# Designing a minibinder for a Nudix hydrolase domain-containing protein

The target is a Nudix hydrolase domain-containing protein from Pseudomonadota.

Target sequence: MQLSCGTLIINAAGQLLLCHVTGTANWDIPKGLRDPGETPLQAARRELREEAGLELDAALFRDLGEFDYRRDKRLHLFHVAAGDGLCQLDRLHCSSFFPHHRTGEATPECDGFRWASREDVRTLCWPRMAQRLLSLDW

Starting binder sequence: QDVVDEIVKDIVKFAKKKGVEEEKVEKLKEIIEKLLKDEKFEGIFMRPKKRFVDLVVDYIVSESEEISEDDEELLKEVAEYLFSRLEEAQ

Folding the sequences together gives this model.
């Protein structure tokens, strides 16, 4: 059983921060698998730093709980209210890289960021992830 | 395109050998054909095998009600087989 930990960052307009999954048509919240020895919050904060370049105080994270996602994968999700200046899109960056399968070139996990309405989430995210995100009050 | 057709045929044979019902095999075939023709598929294939498998399983489950997370072990095997066929075709 794997645990993926992620963060819903919500701006004052009620929009959700999404990261573009490099090379695909889809967007996702900043999230990733928990490393051995991490709490879910530690993992969510690490993934947020790595995928969006945001170093946020643990006190800002409200635990939304843990959810089924697939038979062998669960989600643990947190909420962060983004005040003015906290999450400016042009300051976001991804420092998590993978080697391109064919060329070996270091390729970022995420290469774009946007604010998304609930309707945007419905069309931009994988359907299963969209269902989960839309089931939450944000 | 001819390589895509060959890979799809091999995937169908693989699924049948695993005992997948003919109707699910046909649905799986349609989904894999759609995936391989997607212009953004390169982004999925560029990732390491483990991540590729994960993304392909998510894609398949999201594209069909008939193929569910109850089939997840099978879908992982299919995705792993797809990955190796694509590597051979490079």
């Amino acid at each position: 059983m794997q645990l993926s930990c992620g963060t819903l960052i919500i701006n004052a307009a009620g929009q959700l921060l999404l990261c573009h999954v490099t090379g695909t048509a889809n967007w996702d919240i900043p999230k990733g698998l928990r490393d051995p020895g991490e709490t879910p919050l530690q993992a969510a904060r690490r993934e947020l730093r790595e995928e969006a370049g945001l170093e946020l105080d643990a006190a800002l994270f409200r635990d939304l709980g843990e959810f089924d996602y697939r038979r062998d994968k669960r989600l643990h999700l947190f909420h962060v209210a983004a005040g003015d200046g906290l999450c400016q899109l042009d300051r976001l960056h991804c420092s998590s890289f993978f080697p391109h399968h064919r060329t070996g070139e270091a390729t970022p996990e995420c290469d774009g960021f946007r604010w998304a309405s609930r309707e945007d989430v419905r069309t931009l995210c994988w359907p299963r992830m969209a269902q989960r995100l839309l089931s939450l009050d944000w | 395109q001819d390589v895509v057709d060959e890979i799809v045929k091999d995937i169908v044979k693989f699924a049948k050998k695993k005992g997948v019902e003919e109707e699910k095999v046909e649905k799986l075939k349609e989904i894999i054909e759609k995936l391989l023709k997607d212009e953004k598929f390169e982004g999925i294939f560029m990732r390491p095998k483990k991540r590729f498998v994960d993304l392909v399983v998510d894609y398949i489950v999201s594209e069909s009600e008939e193929i569910s997370e109850d089939d997840e072990e099978l879908l992982k095997e299919v995705a792993e087989y797809l990955f190796s066929r694509l590597e051979e075709a490079q």

All structures and binding effects described here are predicted by computer, not measured in a laboratory.

## The binder's third and fourth helices

What happens when the binder changes P to H at loop position 48 and S to R at position 62 in helix 4? Predicted affinity decreases. Neither this design nor the starting one can be placed reliably on the target, so no contact accounts for the drop. The start remains the running best.

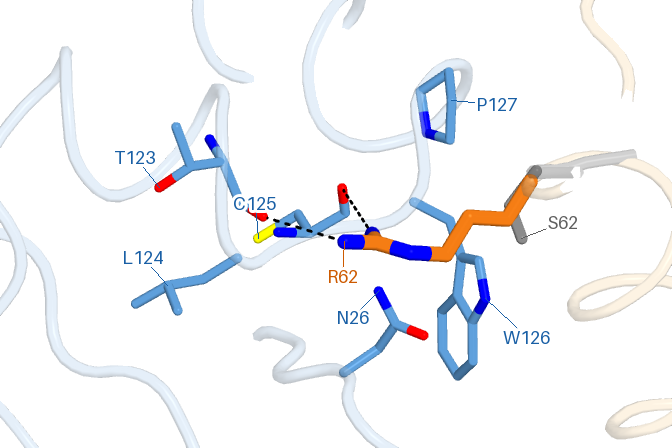
S to R at position 62 near target N26, W126 and P127, with the old binder overlaid on the new pose, the old side chain gray, the new one orange and target residues blue. Each close-up shows one of several predicted models, with close polar atoms joined by dashes; the text goes by what most predictions agree on, which may be fewer bonds.

How does the binder fare with F to H at position 45, M to S at 46 and R to I at 47? It scores below the running best. Two hydrophobic side chains at the end of helix 3 become polar, and the following loop loses a charge, but the placement is too uncertain to say which matters.

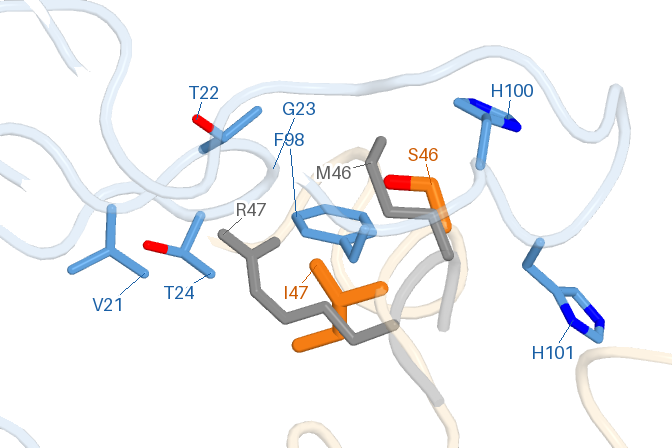
M to S at position 46 and R to I at 47, with target T22, F98 and H100.

What about E to Q at position 42 and D to S at 58? The pair is expected to hurt. Helices 3 and 4 each lose a negative charge, though no dependable binding geometry links this to the result.

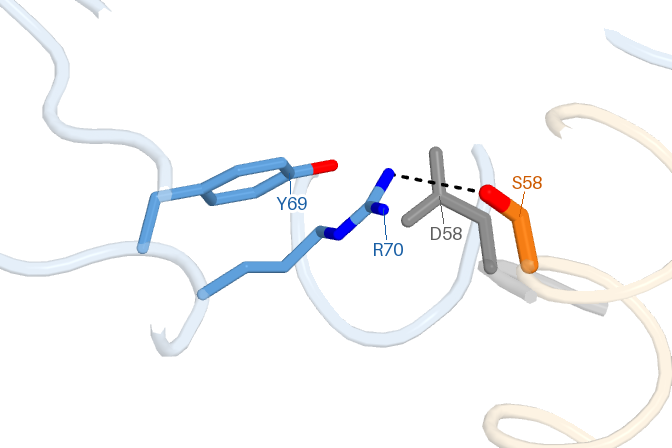
D to S at position 58, with target Y69 and R70.

What follows from G to P at position 43 and F to L at 83? The result is a predicted loss. Proline restricts the backbone of helix 3 and removes a hydrogen-bond donor, while leucine replaces a ring in helix 5. With the docking unresolved, either could be responsible.

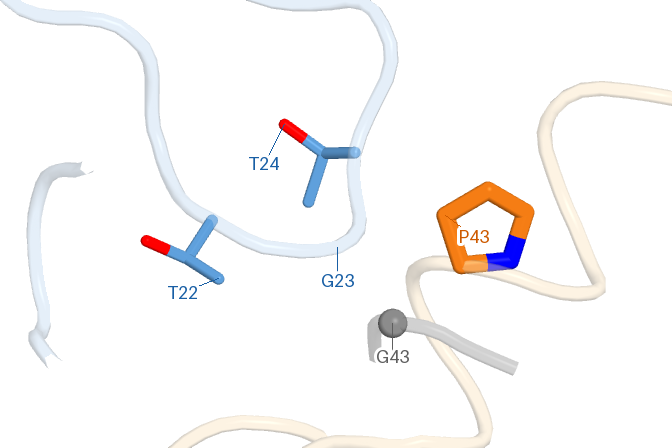
G to P at position 43, with target T22, G23 and T24.

How do K to G at position 40, P to L at 48 and D to G at 58 compare with the start? Predicted affinity falls. All three allow more backbone freedom, and glycine tends to weaken helices such as helix 4. Flexibility is only a possible cause, since the contacts remain unknown.

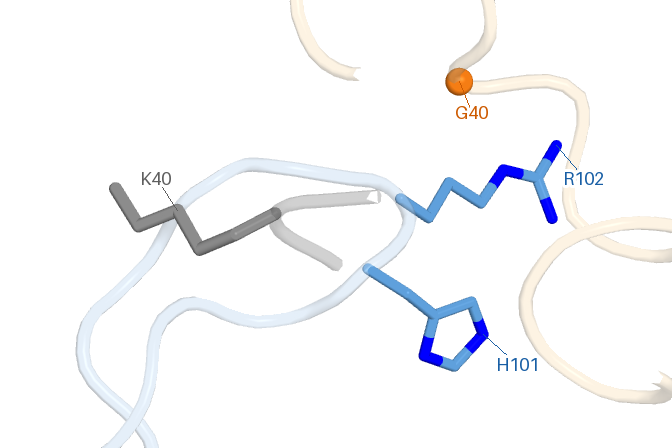
K to G at position 40 near target H101 and R102, with the old binder overlaid on the new pose.

## The binder's loops and adjoining helices

What is the effect of Y to F at position 59, D to E at 70 and E to F at 72? Predicted affinity stays about level. Helix 4 loses a hydroxyl, a loop acid lengthens and helix 5 trades a charge for a ring, yet the binder finds no clear seat. The start is kept.

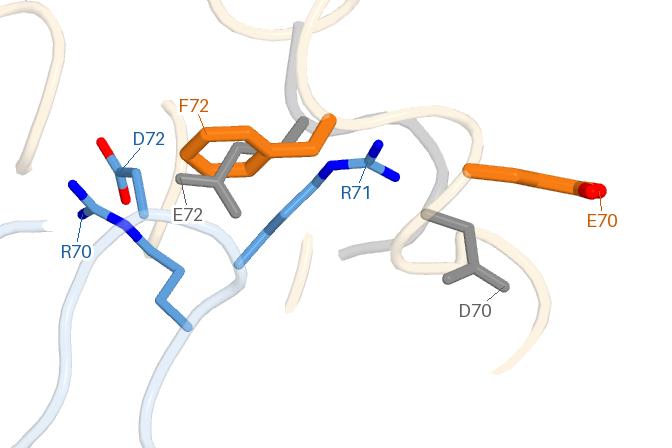
E to F at position 72 and D to E at 70, with target R70, R71 and D72.

Where do E to K at position 23, K to G at 40 and R to F at 47 leave the binder? It scores about the same as the running best. A charge reverses in helix 2 and two loop charges disappear, without settling the binder's position. None of these changes is retained.

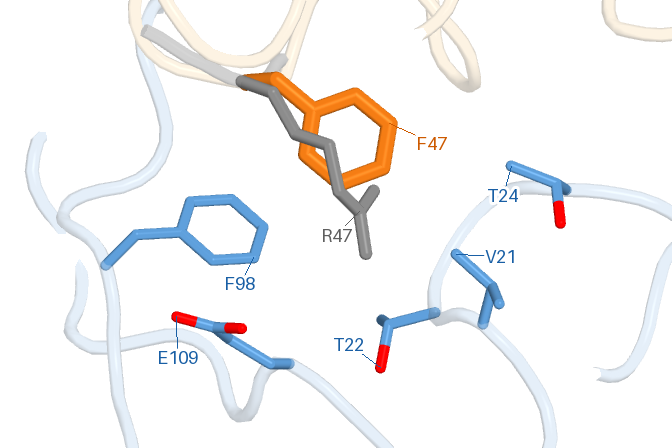
R to F at position 47, with target T22, F98 and E109.

What comes of E to R at position 42, G to D at 43 and F to W at 45? Together they are expected to hurt. Helix 3 receives altered charges and bulkier side chains, but there are no trustworthy contacts to interpret.

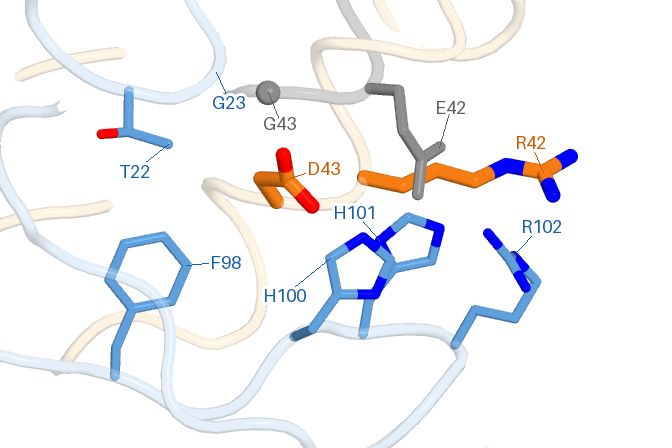
G to D at position 43 and E to R at 42, with target G23, H100 and H101.

How does a design with M to S at position 46, R to K at 47 and Y to Q at 59 perform? It scores below the start. Position 47 stays positive while the other two become more polar. Both designs with S46 show predicted losses, but each has other changes and neither docks convincingly.

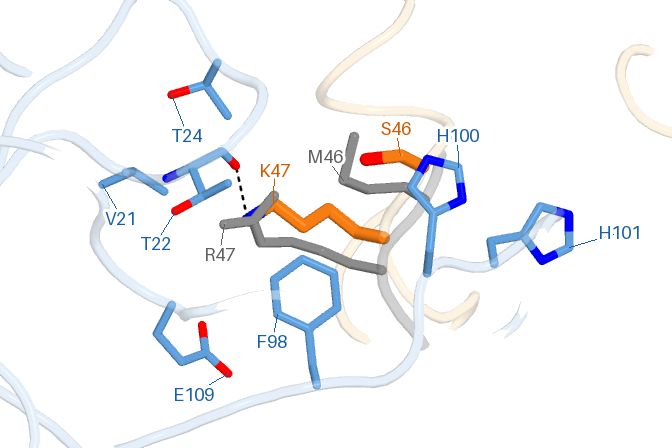
R to K at position 47 and M to S at 46, with target T22, F98 and H100.

What do F to I at position 45 and K to M at 50 do? Predicted affinity is essentially unchanged. Helix 3 stays hydrophobic at this spot and helix 4 loses a charge. The interface remains undefined, and the start stays the running best.

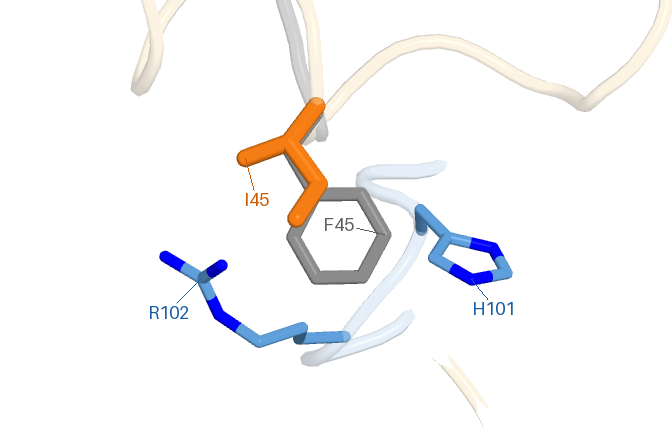
F to I at position 45, with target H101 and R102.

And K to Q at position 40 with P to Y at 48? These loop changes bring a predicted loss, again without reliable contacts. All three designs replacing P48 score below the start. Its rigid ring may help shape the loop, although it is never changed alone.

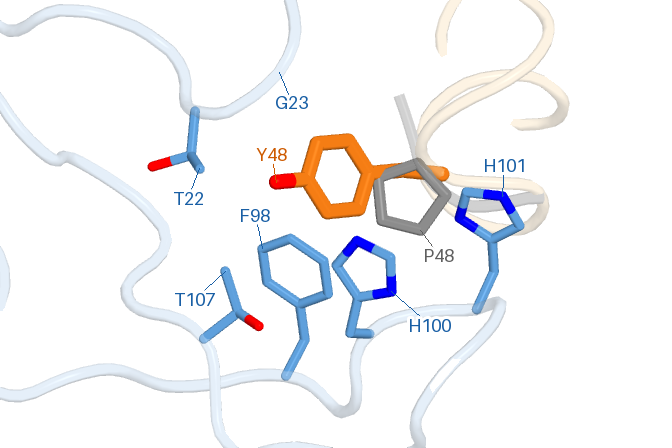
P to Y at position 48 near target F98 and H100, with the old binder overlaid on the new pose.

What happens with M to F at position 46, R to Y at 47 and E to D at 69? Predicted affinity increases sharply, and this design becomes the running best. The old residues had no dependable placement. Now binder F46 rests against target G23, F98 and H100, and forms a backbone-to-backbone hydrogen bond with H101. Binder Y47 lies against target T22 and F98 and hydrogen-bonds to the T22 backbone. In another loop, binder D69 touches target R70 and R71 and forms a salt bridge with R128.

Aromatic rings plausibly suit the ring-rich patch, while an acid complements the arginines. The earlier F47 lacked tyrosine's hydroxyl, but it also had different accompanying changes, so no single residue can take the credit.

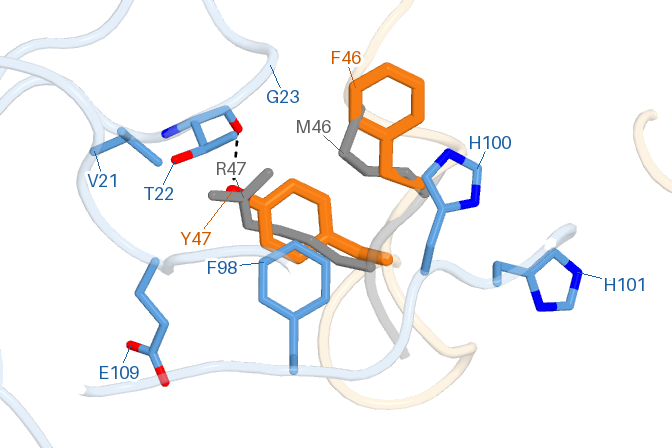
M to F at position 46 and R to Y at 47, with target T22, G23, F98, H100 and H101.

## The surfaces around target R70 and H101

With those three changes in place, what do E to V at position 72 and E to D at 87, both in helix 5, contribute? They give a predicted gain and join the running best. Binder E72 had a salt bridge with target R70 and hydrogen bonds to the backbone of R71 and D72, but it also sat near the negative charge of target D72. Valine gives up those bonds and the repulsion while still nestling against all three residues. Binder D87 keeps the hydrogen bond that E87 made to target H101, and binder D58 stops packing against target R70.

Relief of the repulsion may outweigh the lost bonds, though the two changes are not separated. F72 also removed that charge without a predicted gain, but in a binder with no settled placement.

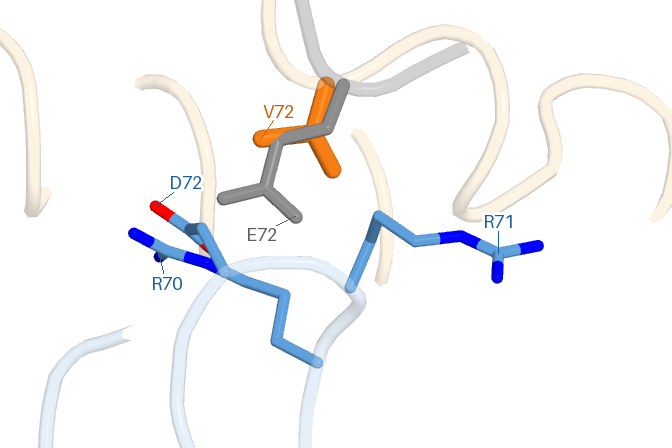
E to V at position 72, with target R70, R71 and D72.

What results from F to Y at position 41, F to T at 46 and D to N at 54? Predicted affinity decreases, so all three are dropped. In its loop, binder F41 lay against target T24, A25, N26 and W126. Tyrosine keeps the first two and hydrogen-bonds to N26, but loses W126. Binder T46 retains the H100 contact and the backbone bond to H101, yet no longer reaches target F98. In helix 4, binder D54 formed salt bridges with target R70 and K73, whereas neutral asparagine makes only a hydrogen bond to R70. Reduced aromatic packing and lost charge pairing could both contribute.

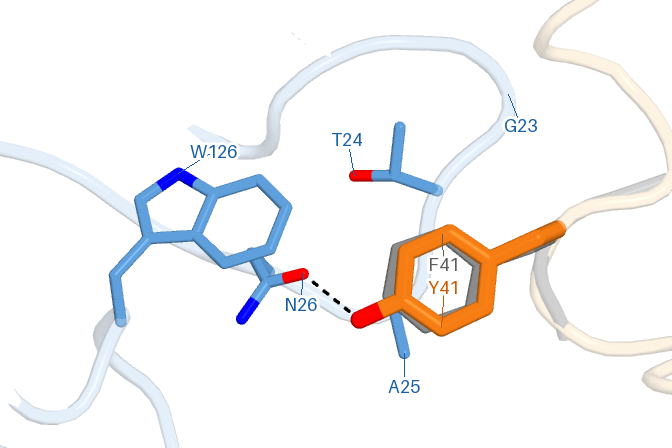
F to Y at position 41, with target T24, A25, N26 and W126.

How do I to V at position 11 and V to L at 61 affect the running best? They are expected to help, and both are carried forward. Position 11, in helix 1, has no persistent target contact with either residue. In helix 4, binder V61 only grazed target R128, while the longer leucine leans on R70, which binder V57 stops touching. Leucine may fit the hydrocarbon part of that arginine better, though an effect of V11 within the binder cannot be excluded.

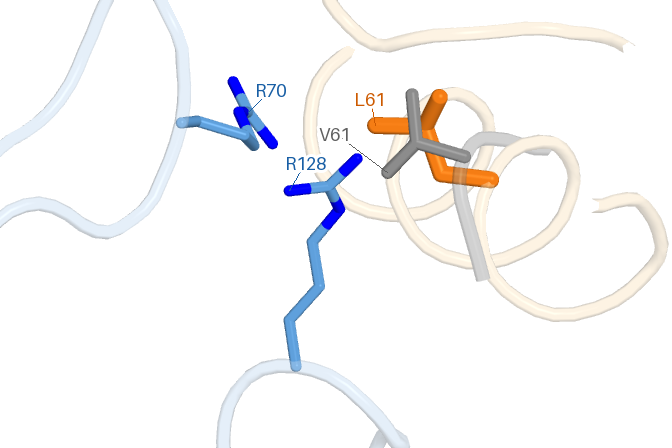
V to L at position 61, with target R70 and R128.

What is the outcome of I to R at position 44 and Q to H at 90? The design scores below the running best and is set aside. In helix 3, binder I44 brushed target G23, and arginine finds no lasting partner. At the chain's end, binder Q90 skimmed target H101 and R102, whereas histidine presses against R102 and hydrogen-bonds to it.

Elsewhere, binder E42 gains a backbone bond with target G23, and F46 gains contact with T22 and G23. However, binder K40 loses its backbone bond with target A25, and F41 leaves T24 and A25. Disturbing that loop may cost more than the new contacts return.

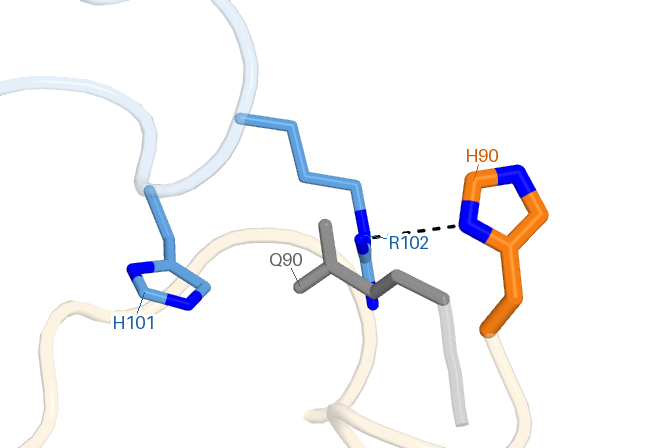
Q to H at position 90, with target H101 and R102.

## What this target wants from a binder

The best design overall differs from the start at V11, F46, Y47, L61, D69, V72 and D87. It scores far above the start and has a confidently predicted interface.

Best binder sequence: QDVVDEIVKDVVKFAKKKGVEEEKVEKLKEIIEKLLKDEKFEGIFFYPKKRFVDLVVDYILSESEEISDDDVELLKEVAEYLFSRLDEAQ

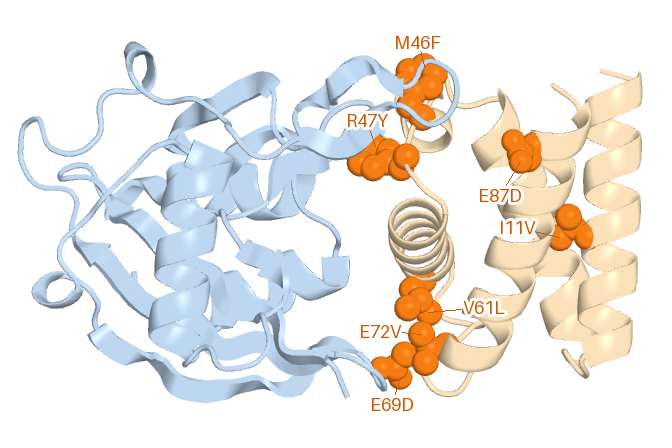
The whole final complex, with the target pale blue, the binder pale orange and side chains that differ from the start as orange spheres.

The predictions favor aromatic side chains at three binder positions: F41 against target T24 through N26 and W126, F46 against H100, and Y47 against T22 and F98. Binder P48 adds packing on target F98, while Y59 and S62 meet W126. Backbone hydrogen bonds join binder K40, G43 and F46 to target A25, G23 and H101, respectively.

Acids suit the target's basic patch. Binder D54 pairs with target R70 and K73, D58 with R70, D69 with R128, and D70 with R71. Beside them, the predictions favor aliphatic side chains, with binder L61 on target R70 and V72 against target R71 and D72. Binder K76 forms a salt bridge with target D72, and binder F83 and D87 offer target H101 a ring and a hydrogen-bond partner.

The predictions caution against an acid at binder position 72, small polar residues at 46, replacing P48, neutralizing D54 or D58, and pulling the loop at 40 and 41 away from the target. Because every design combines changes, these preferences are inferences, and they are weakest where the binder had no reliable placement.